Designing a nanobody against a ribonuclease P protein

A phenylalanine juts from a helix on this target, beside a greasy stretch of sheet flanked by lysines and arginines. The target is the ribonuclease P protein component from Parcubacteria group bacterium ADurb.Bin016, and the binder is a 126-residue nanobody. All structures and binding effects described here are inferred by computation, not observed.

Target sequence: MLKKQYHLTKKKDFNRLFKAAETKYYGKLIGVRVVTNGLNYNRFGFIVSRRYCRLATERNLIKRRLASIVKENLCKMVKGYDIVIVVIAPYSLLKFDDLQQELIKAWKKLKLIV

Starting nanobody: QVQLQESGGGLVQAGGSLRLSCAASGGTENLYIFAWFRQAPGKAREFAAGILSIFNITDYEDSVKGRFTISRDNAKNTMYLQMNSLKPEDTAVYYCAAGDFSGSDDFSRRELYDYWGKGTQVTVSS

Folding the sequences together gives this model.
């Protein structure tokens, strides 16, 4: 379980990320946007919309899978970033291993994992 | 102050099309979530379509899927609703709405939208 301190929840933090987000990745399953945050840890926002996951149970499951992948990799990540991860593929394609593979690929491309 | 102005409503025969526009002005830099809601006579205002503009992610109420298309032109600060294959049950006042994004995954919630237009009447005759 990803601790609460690692979550983005405030409108102003999303707005700042959206205005400043020059570093981004768009793949087959997910998009990622990143901005510096001035903290000594990373914060994560997960967007799993009804467009791609119709049921609330589906959206919650995918958020849990993404959070689990983040938790597994926290110690390996460069710190000081706000990160938004957005699902851009339908629920049936969002298997754990595929999400993990694409997130790690995105983080390497964004230089968040060395 | 943000102001939203709808246009493009009117009378159309069943099976026809209309395109609604929602022009936004006055401090729109932080607006990233946009929606159309509609209110039929004697009914509650209900979600029709929404868009998270930064990711171009859209969502639709089931009864309009495949017939309605929401889009946004960021350069013009204008949101559109293309409505095809219109039915008499689509008759309603259509309201555009806009707000900051706070991480919600359900664009149908009215609480997400801080700004609302006055509405435009769409009437679909049989």
């Amino acid at each position: 379980m990803l601790k609460k301190q690692y979550h983005l929840t405030k409108k102003k933090d999303f707005n700042r990320l959206f205005k400043a987000a020059e570093t981004k990745y768009y793949g087959k399953l997910i998009g990622v946007r990143v901005v510096t945050n001035g903290l000594n840890y990373n914060r994560f926002g997960f967007i799993v919309s009804r467009r791609y996951c119709r049921l609330a149970t589906e959206r919650n499951l995918i958020k849990r899978r993404l959070a689990s992948i983040v938790k597994e990799n926290l110690c390996k990540m460069v710190k000081g970033y706000d990160i938004v991860i957005v699902v851009i593929a339908p629920y049936s394609l969002l298997k754990f291993d595929d999400l993990q593979q694409e997130l790690i690929k995105a983080w390497k491309k964004l230089k968040l994992i060395v | 102050q943000v102001q939203l102005q709808e246009s493009g409503g009117g009378l159309v025969q069943a099976g026809g099309s209309l395109r609604l526009s929602c022009a936004a002005s006055g401090g729109t830099e932080n607006l990233y979530i946009f929606a159309w809601f509609r209110q039929a006579p004697g009914k509650a205002r209900e979600f029709a379509a929404g868009i998270l503009s930064i990711f171009n992610i859209t969502d639709y109420e089931d009864s309009v899927k495949g017939r309605f298309t929401i889009s946004r032109d960021n350069a013009k600060n204008t949101m559109y609703l293309q409505m095809n294959s219109l039915k008499p049950e689509d008759t309603a006042v259509y309201y555009c709405a806009a707000g900051d994004f706070s991480g919600s995954d359900d664009f149908s919630r009215r609480e997400l939208y801080d700004y609302w237009g006055k509405g435009t009447q769409v009437t679909v005759s049989s």

Numbering runs sequentially along each chain rather than by an antibody scheme. That phenylalanine is the target's Phe18, and it meets all three of the nanobody's binding loops, CDR1, CDR2 and CDR3. Each round makes substitutions in the incumbent, the best nanobody so far, and compares the result with it.

1. What does S102Q, a longer polar side chain in CDR3, do to the starting design? It ranks lower, and the start remains the incumbent. Ser102 rests against the target's Lys11, whereas the glutamine variant has no reliable docked structure. Glutamine may be too long for this spot.

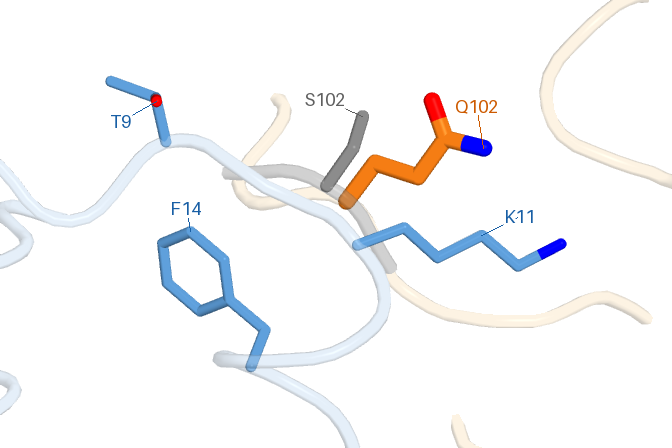
S102Q near the target's Thr9, Lys11 and Phe14, with the old side chain gray, the new one orange and target residues blue. The close-ups each come from a single predicted structure, whose polar contacts are dashed; some don't hold up in repeat predictions, and the text doesn't count them.

2. How does S108E, which adds an acid to CDR3, fare? Predicted binding is far weaker. Ser108 hydrogen-bonds to the target's Arg50, but with glutamate the complex cannot be modelled with confidence. The nanobody's Asp59 and Asp106 already pair with that arginine, so another acid may crowd them.

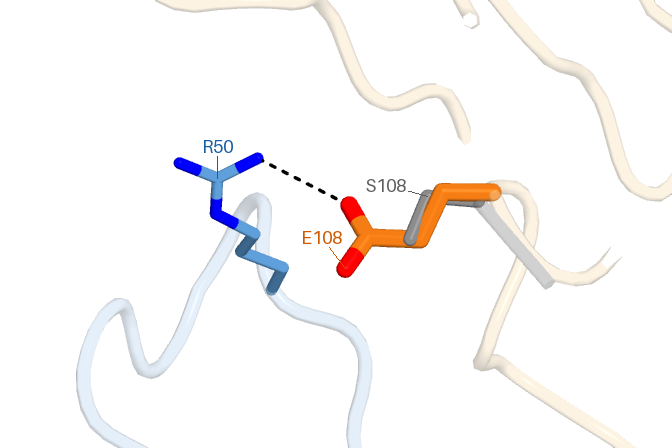
S108E beside the target's Arg50.

3. What about S102N, with an amide one carbon shorter than glutamine's? It ranks higher and becomes the incumbent. Asn102 lies against the target's Lys11 just as serine does. No new contact explains the gain, though a compact amide may fit this space better.

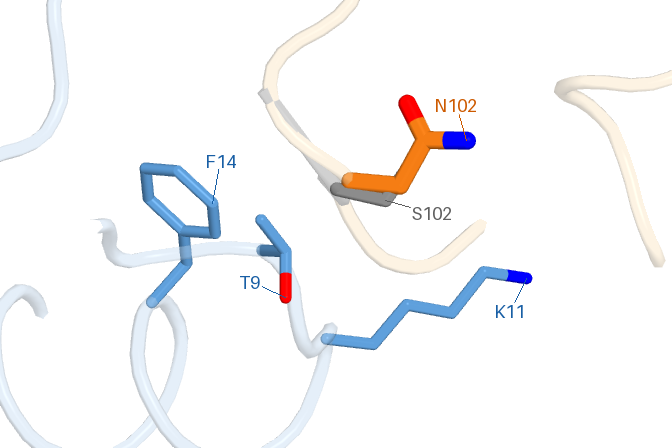
S102N with the target's Thr9, Lys11 and Phe14.

4. What follows from N30D, an amide-to-acid swap in CDR1? The variant ranks far lower. Asn30 touches the target's Asn15 and hydrogen-bonds to Lys19, while Asp30 has only a salt bridge to Lys19. The nanobody's Glu29 also leaves that lysine, and its Asp105 loses a backbone hydrogen bond with the target's Arg50. The new charge pair may come at the cost of a shifted fit.

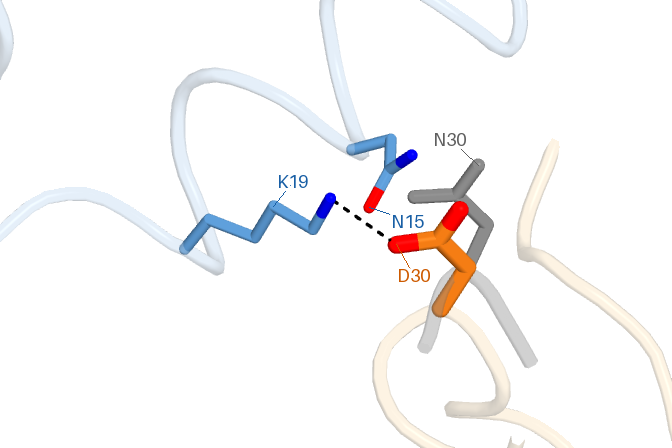
N30D facing the target's Asn15 and Lys19.

5. How does D100E, lengthening a CDR3 acid, compare? Predicted binding is stronger, and the substitution is kept. Glu100 still leans on the target's Lys11, and its extra carbon apparently lets it reach Asn15 for a hydrogen bond. The nanobody's Tyr32 gives up its contact with Asn15, while its Asn56 gains a backbone hydrogen bond to the target's Arg51.

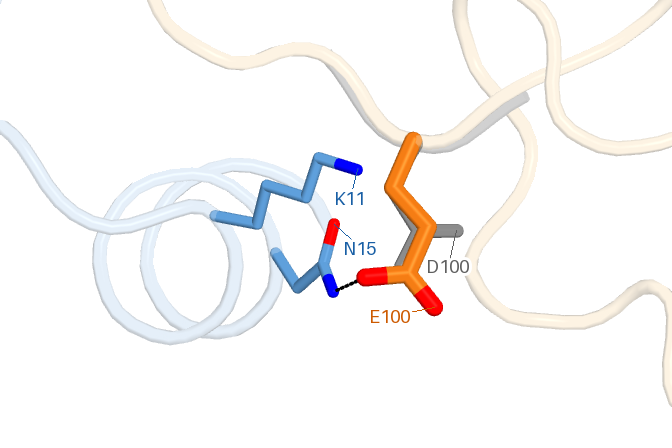
D100E alongside the target's Lys11 and Asn15.

6. What happens with D59V/N102I, placing branched hydrocarbons in CDR2 and CDR3? This pair ranks far lower and yields no trustworthy complex. In the incumbent, Asp59 forms a salt bridge with the target's Arg50 and Asn102 touches Lys11. Both replacements offer only nonpolar surface to charged partners, but this round cannot divide the blame.

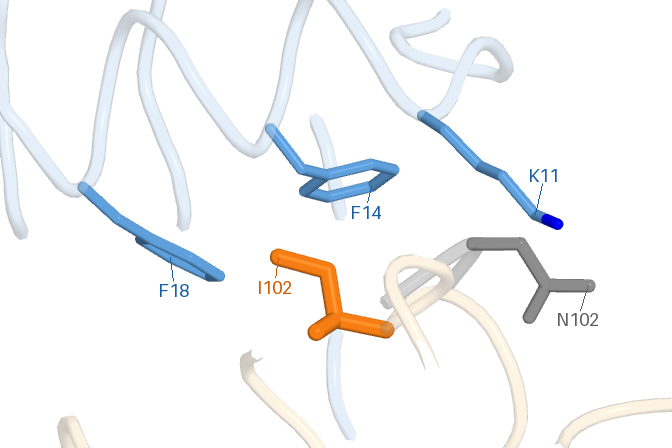
N102I, with the variant laid onto the earlier design's pose, near the target's Lys11, Phe14 and Phe18.

7. What does G103A, adding a methyl group within CDR3, change? Predicted binding becomes much weaker. Gly103 only grazes the target's Phe14, Phe46 and Lys63, whereas alanine presses on Phe14. The nanobody's Tyr32 regains Asn15, but its Glu100 slips off Lys11 and Asn56 loses its bond to Arg51. The loop may need glycine's small size or backbone freedom.

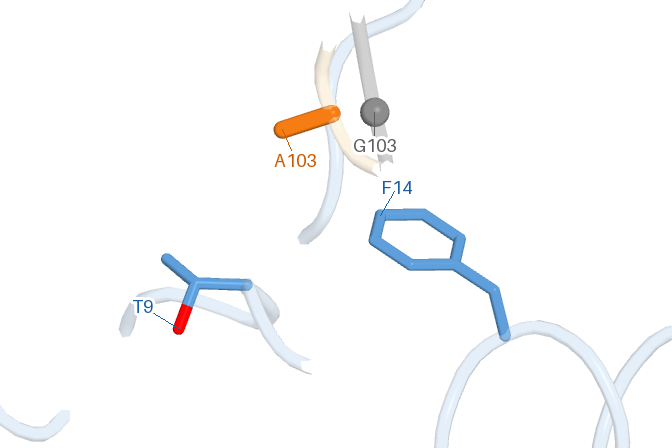
G103A near the target's Thr9 and Phe14.

8. Where does D59W/D105Q, replacing acids in CDR2 and CDR3, land? It ranks far below the incumbent. Trp59 still lies against the target's Arg50 but cannot form aspartate's salt bridge. Gln105 keeps a hydrogen bond to the target's Val48 backbone, adds one to that of Phe46 and touches Ile47, yet gives up Arg59 and the salt bridge with Lys63. The new contacts seem poor compensation for the charge pairs, although neither substitution is isolated.

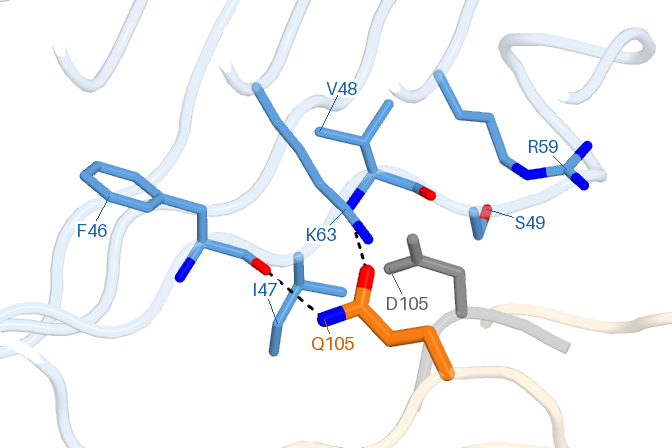
D105Q among the target's Phe46, Ile47, Val48, Ser49, Arg59 and Lys63.

9. What comes of N30D/F101W, combining the CDR1 acid with a larger CDR3 ring? Predicted binding is far weaker. Asp30 stays on the target's Asn15 and turns the hydrogen bond to Lys19 into a salt bridge. Trp101 meets the same target residues as phenylalanine: Phe14, Phe18 and Ile47. The contacts do not explain the drop, though the larger ring may strain the fit.

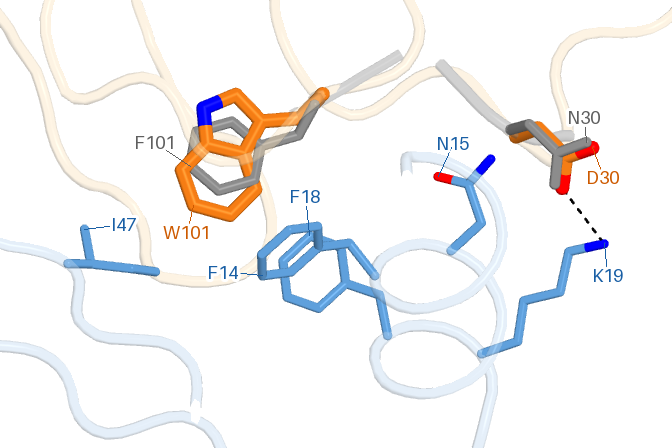
N30D/F101W with the target's Phe14, Asn15, Phe18, Lys19 and Ile47.

10. How does I54L, which moves a side-chain branch in CDR2, turn out? It ranks lower. Leu54 keeps isoleucine's partners on the target, Phe18 and Arg33, but the neighboring Phe55 loses touch with the target's Ile47 and Val84. The nanobody's Ser108 recovers its lapsed hydrogen bond to Arg50, evidently not enough. Leucine's shape may nudge the adjacent ring out of its seat.

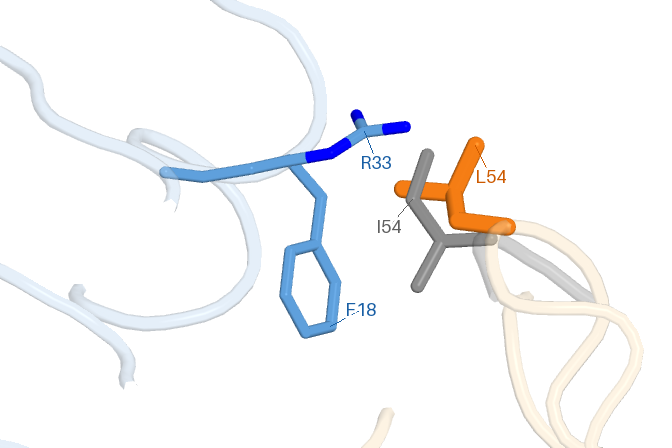
I54L against the target's Phe18 and Arg33.

11. What is the effect of G103P, a rigid residue in CDR3? Predicted binding is weaker. Proline settles on the target's Phe14, which glycine merely brushes. Around the target's Asn15, the nanobody's Tyr32 and Phe101 backbone gain contacts while Asn30 and Glu100 lose theirs, and Asn56 again lets go of Arg51. As with alanine, filling this space appears to disturb the neighbors.

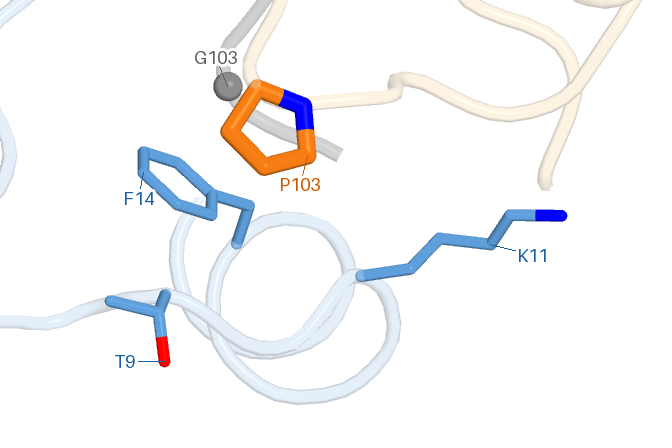
G103P near the target's Thr9, Lys11 and Phe14.

12. What does N30D do alone, now that the incumbent carries Glu100? The ranking is about level, so Asn30 stays. Asp30 again exchanges the hydrogen bond to the target's Lys19 for a salt bridge, and unlike in round 4 it keeps Asn15. Its effect seems to depend on the surrounding design. The result also points to Trp101, alone or together with Asp30, as the problem in round 9.

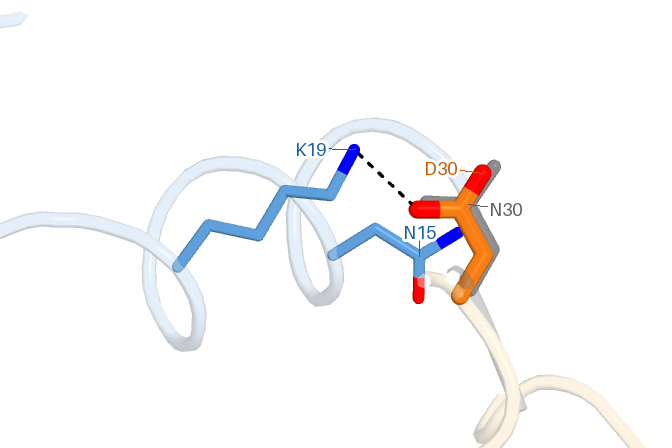
N30D beside the target's Asn15 and Lys19.

13. How does Y32F/I54V, trimming side chains in CDR1 and CDR2, perform? It ranks higher and takes over as incumbent. Tyr32 touches only the target's Phe18, while Phe32, lacking the hydroxyl, also meets Asn15 and Lys19. Val54 retains Phe18 and Arg33 and, unlike leucine, leaves the nanobody's Phe55 contacts intact. Asn56 loses its bond to the target's Arg51. Closer packing along the helix is plausible, but the credit belongs to the pair.

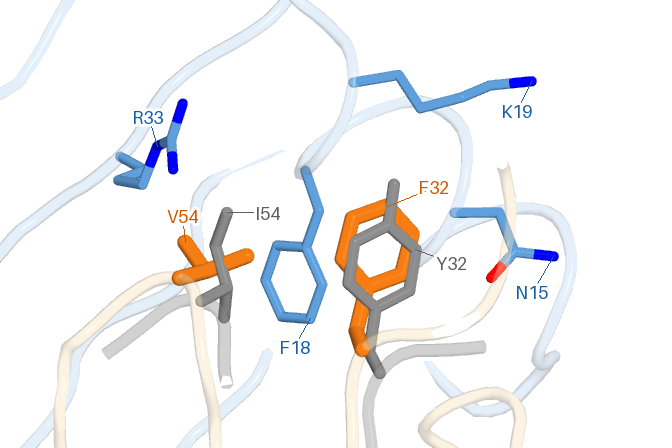
Y32F/I54V with the target's Asn15, Phe18, Lys19 and Arg33.

14. What about F32A/F55Y, removing a CDR1 ring and adding a hydroxyl in CDR2? Predicted binding is weaker. Ala32 holds on to the target's Phe18 but not Asn15 or Lys19. Tyr55 keeps Phe18, Arg33, Ile47 and Val86 while losing Tyr26 and Val84, perhaps because a hydroxyl suits that greasy patch poorly. Farther off, the nanobody's Asp59 loses a salt bridge with Arg54, and its Asp105 trades the Val48 backbone bond for a bridge to Arg59. Either substitution could be responsible.

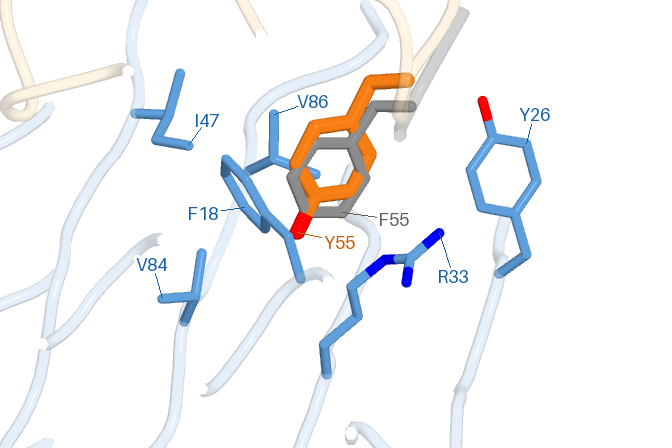
F55Y among the target's Phe18, Tyr26, Arg33, Ile47, Val84 and Val86.

15. What does an extra methyl in CDR2, from S53T, bring? The ranking is essentially unchanged, and Ser53 is retained. Neither serine nor threonine makes a lasting contact with the target, so the methyl probably has little to act on.

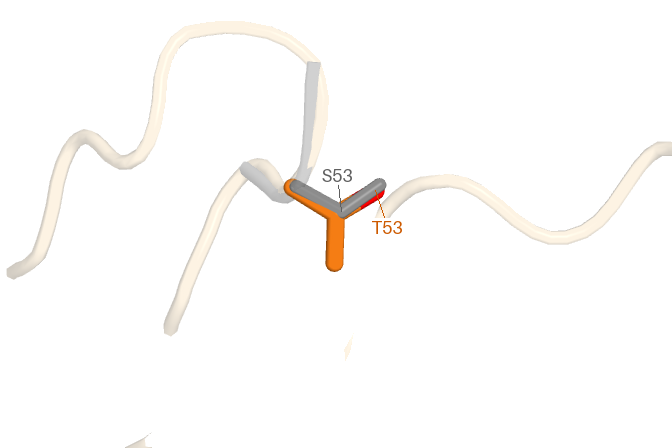
S53T, with no target residue close enough to be drawn.

16. How does I57M/D105S, lengthening a CDR2 residue and shortening one in CDR3, compare? It ranks lower. Met57 adds the target's Ile47 and Ser49 to isoleucine's contact with Val86. Ser105 still bonds to the Val48 backbone but loses Arg59, the backbone bond with Arg50 and the salt bridge with Lys63. The nanobody's Asp59 also parts from Arg54. As in round 8, losing the acid at 105 is a plausible but unisolated cause.

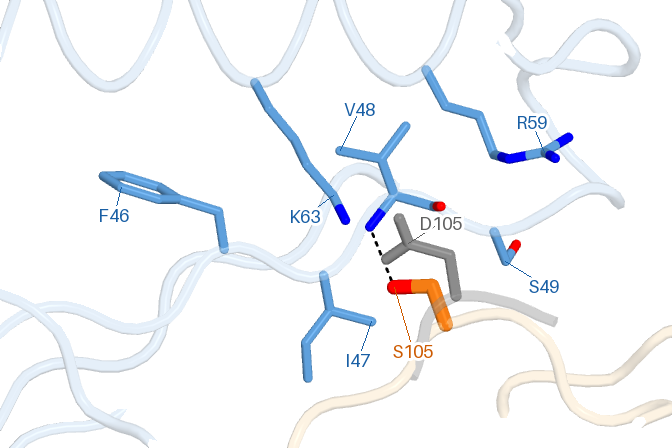
D105S near the target's Phe46, Ile47, Val48, Ser49, Arg59 and Lys63.

17. What results from F101I/N102G, shrinking adjacent CDR3 residues? Predicted binding is much weaker. Phe101 nestles among the target's Phe14, Phe18 and Ile47, whereas Ile101 only skims Lys11. Gly102 abandons asparagine's contact with Lys11 and just brushes Phe14. Elsewhere, Glu29, Phe55 and Ile57 of the nanobody pick up contacts, but Phe55 loses the target's Ile47 and Thr58 its hydrogen bond to Arg51. Vacating the hydrophobic cluster probably matters, though the glycine may contribute.

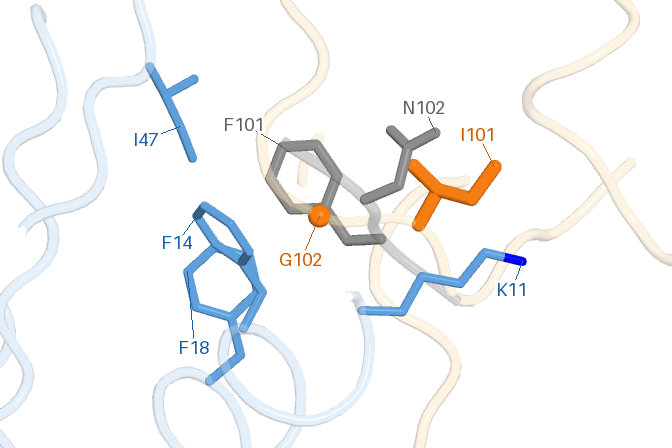
F101I/N102G with the target's Lys11, Phe14, Phe18 and Ile47.

18. Where does F107W/E111D, a larger ring and a shorter acid in CDR3, end up? It ranks higher, and both substitutions are carried forward. Trp107 rests on the target's Ser49, which phenylalanine scarcely reaches, while neither acid at 111 has a steady partner. The nanobody's Ile57 gains the target's Tyr52, and its Asp105 exchanges its Val48 contacts and Arg50 backbone bond for a salt bridge with Arg59. The broader ring may help, but an indirect effect of Asp111 cannot be excluded.

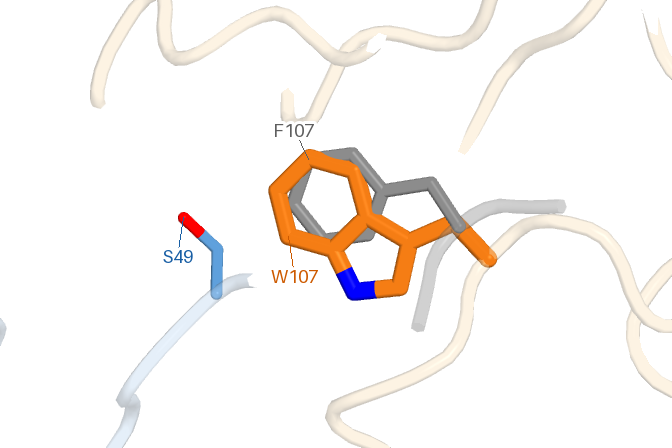
F107W beside the target's Ser49.

19. What does N102I do by itself in CDR3? Predicted binding is weaker, so Asn102 stays. Isoleucine also lies against the target's Lys11, and the contacts give no clear reason for the loss. Together with the serine and glutamine results, this suggests that both size and polarity matter here.

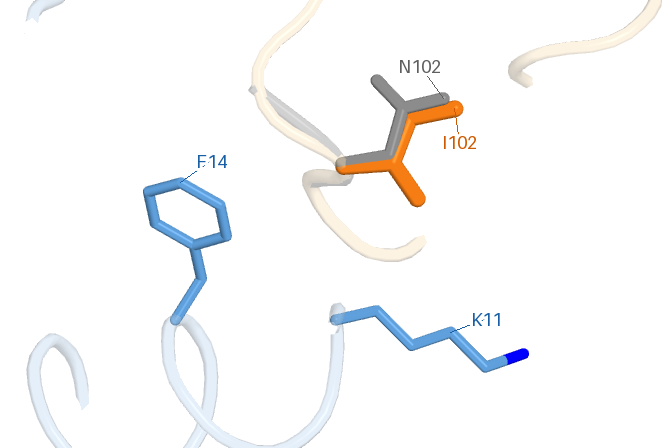
N102I near the target's Lys11 and Phe14.

The best design overall comes from round 18 and carries Y32F/I54V/D100E/S102N/F107W/E111D. It ranks far higher than the start, and its interface is predicted with confidence.

Final nanobody: QVQLQESGGGLVQAGGSLRLSCAASGGTENLFIFAWFRQAPGKAREFAAGILSVFNITDYEDSVKGRFTISRDNAKNTMYLQMNSLKPEDTAVYYCAAGEFNGSDDWSRRDLYDYWGKGTQVTVSS

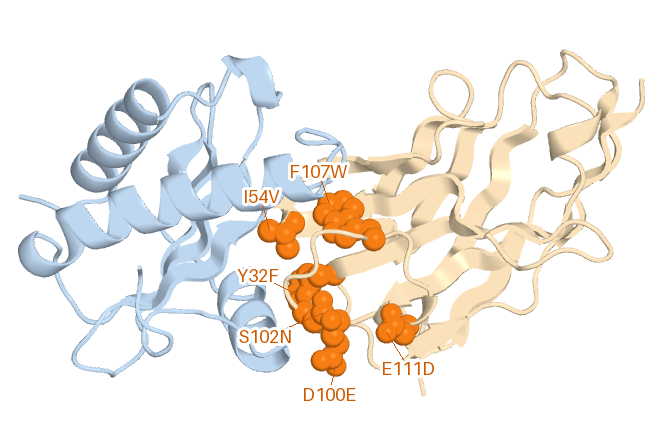
The whole final complex, with the target pale blue, the nanobody pale orange and side chains that differ from the start as orange spheres.

For this target, the predictions favor a closely fitted hydrophobic center. The nanobody's Phe101 sits among the target's Phe14, Phe18 and Ile47, and its Phe55 spans Phe18 and the sheet from Tyr26 to Val86. Phe32 and a compact, branched Val54 complete the cover over Phe18, while Trp107 reaches the target's Ser49.

Around that center, they favor well-placed acids: the nanobody's Asp59 and Asp106 at the target's Arg50, Asp62 at Arg54, and Asp105 at Arg59 and Lys63. Beside the target's Lys11, they prefer a glutamate at 100 long enough to reach Asn15, and a short amide at 102.

The predictions argue against replacing Gly103, against leucine at 54 and against glutamine or isoleucine at 102. Altering the rings at 55 and 101 or removing the acids at 59 and 105 also looks unfavorable, though that evidence comes from paired substitutions. Extra negative charge at 30 or 108 brings no predicted gain and can cost a great deal, even on so basic a surface.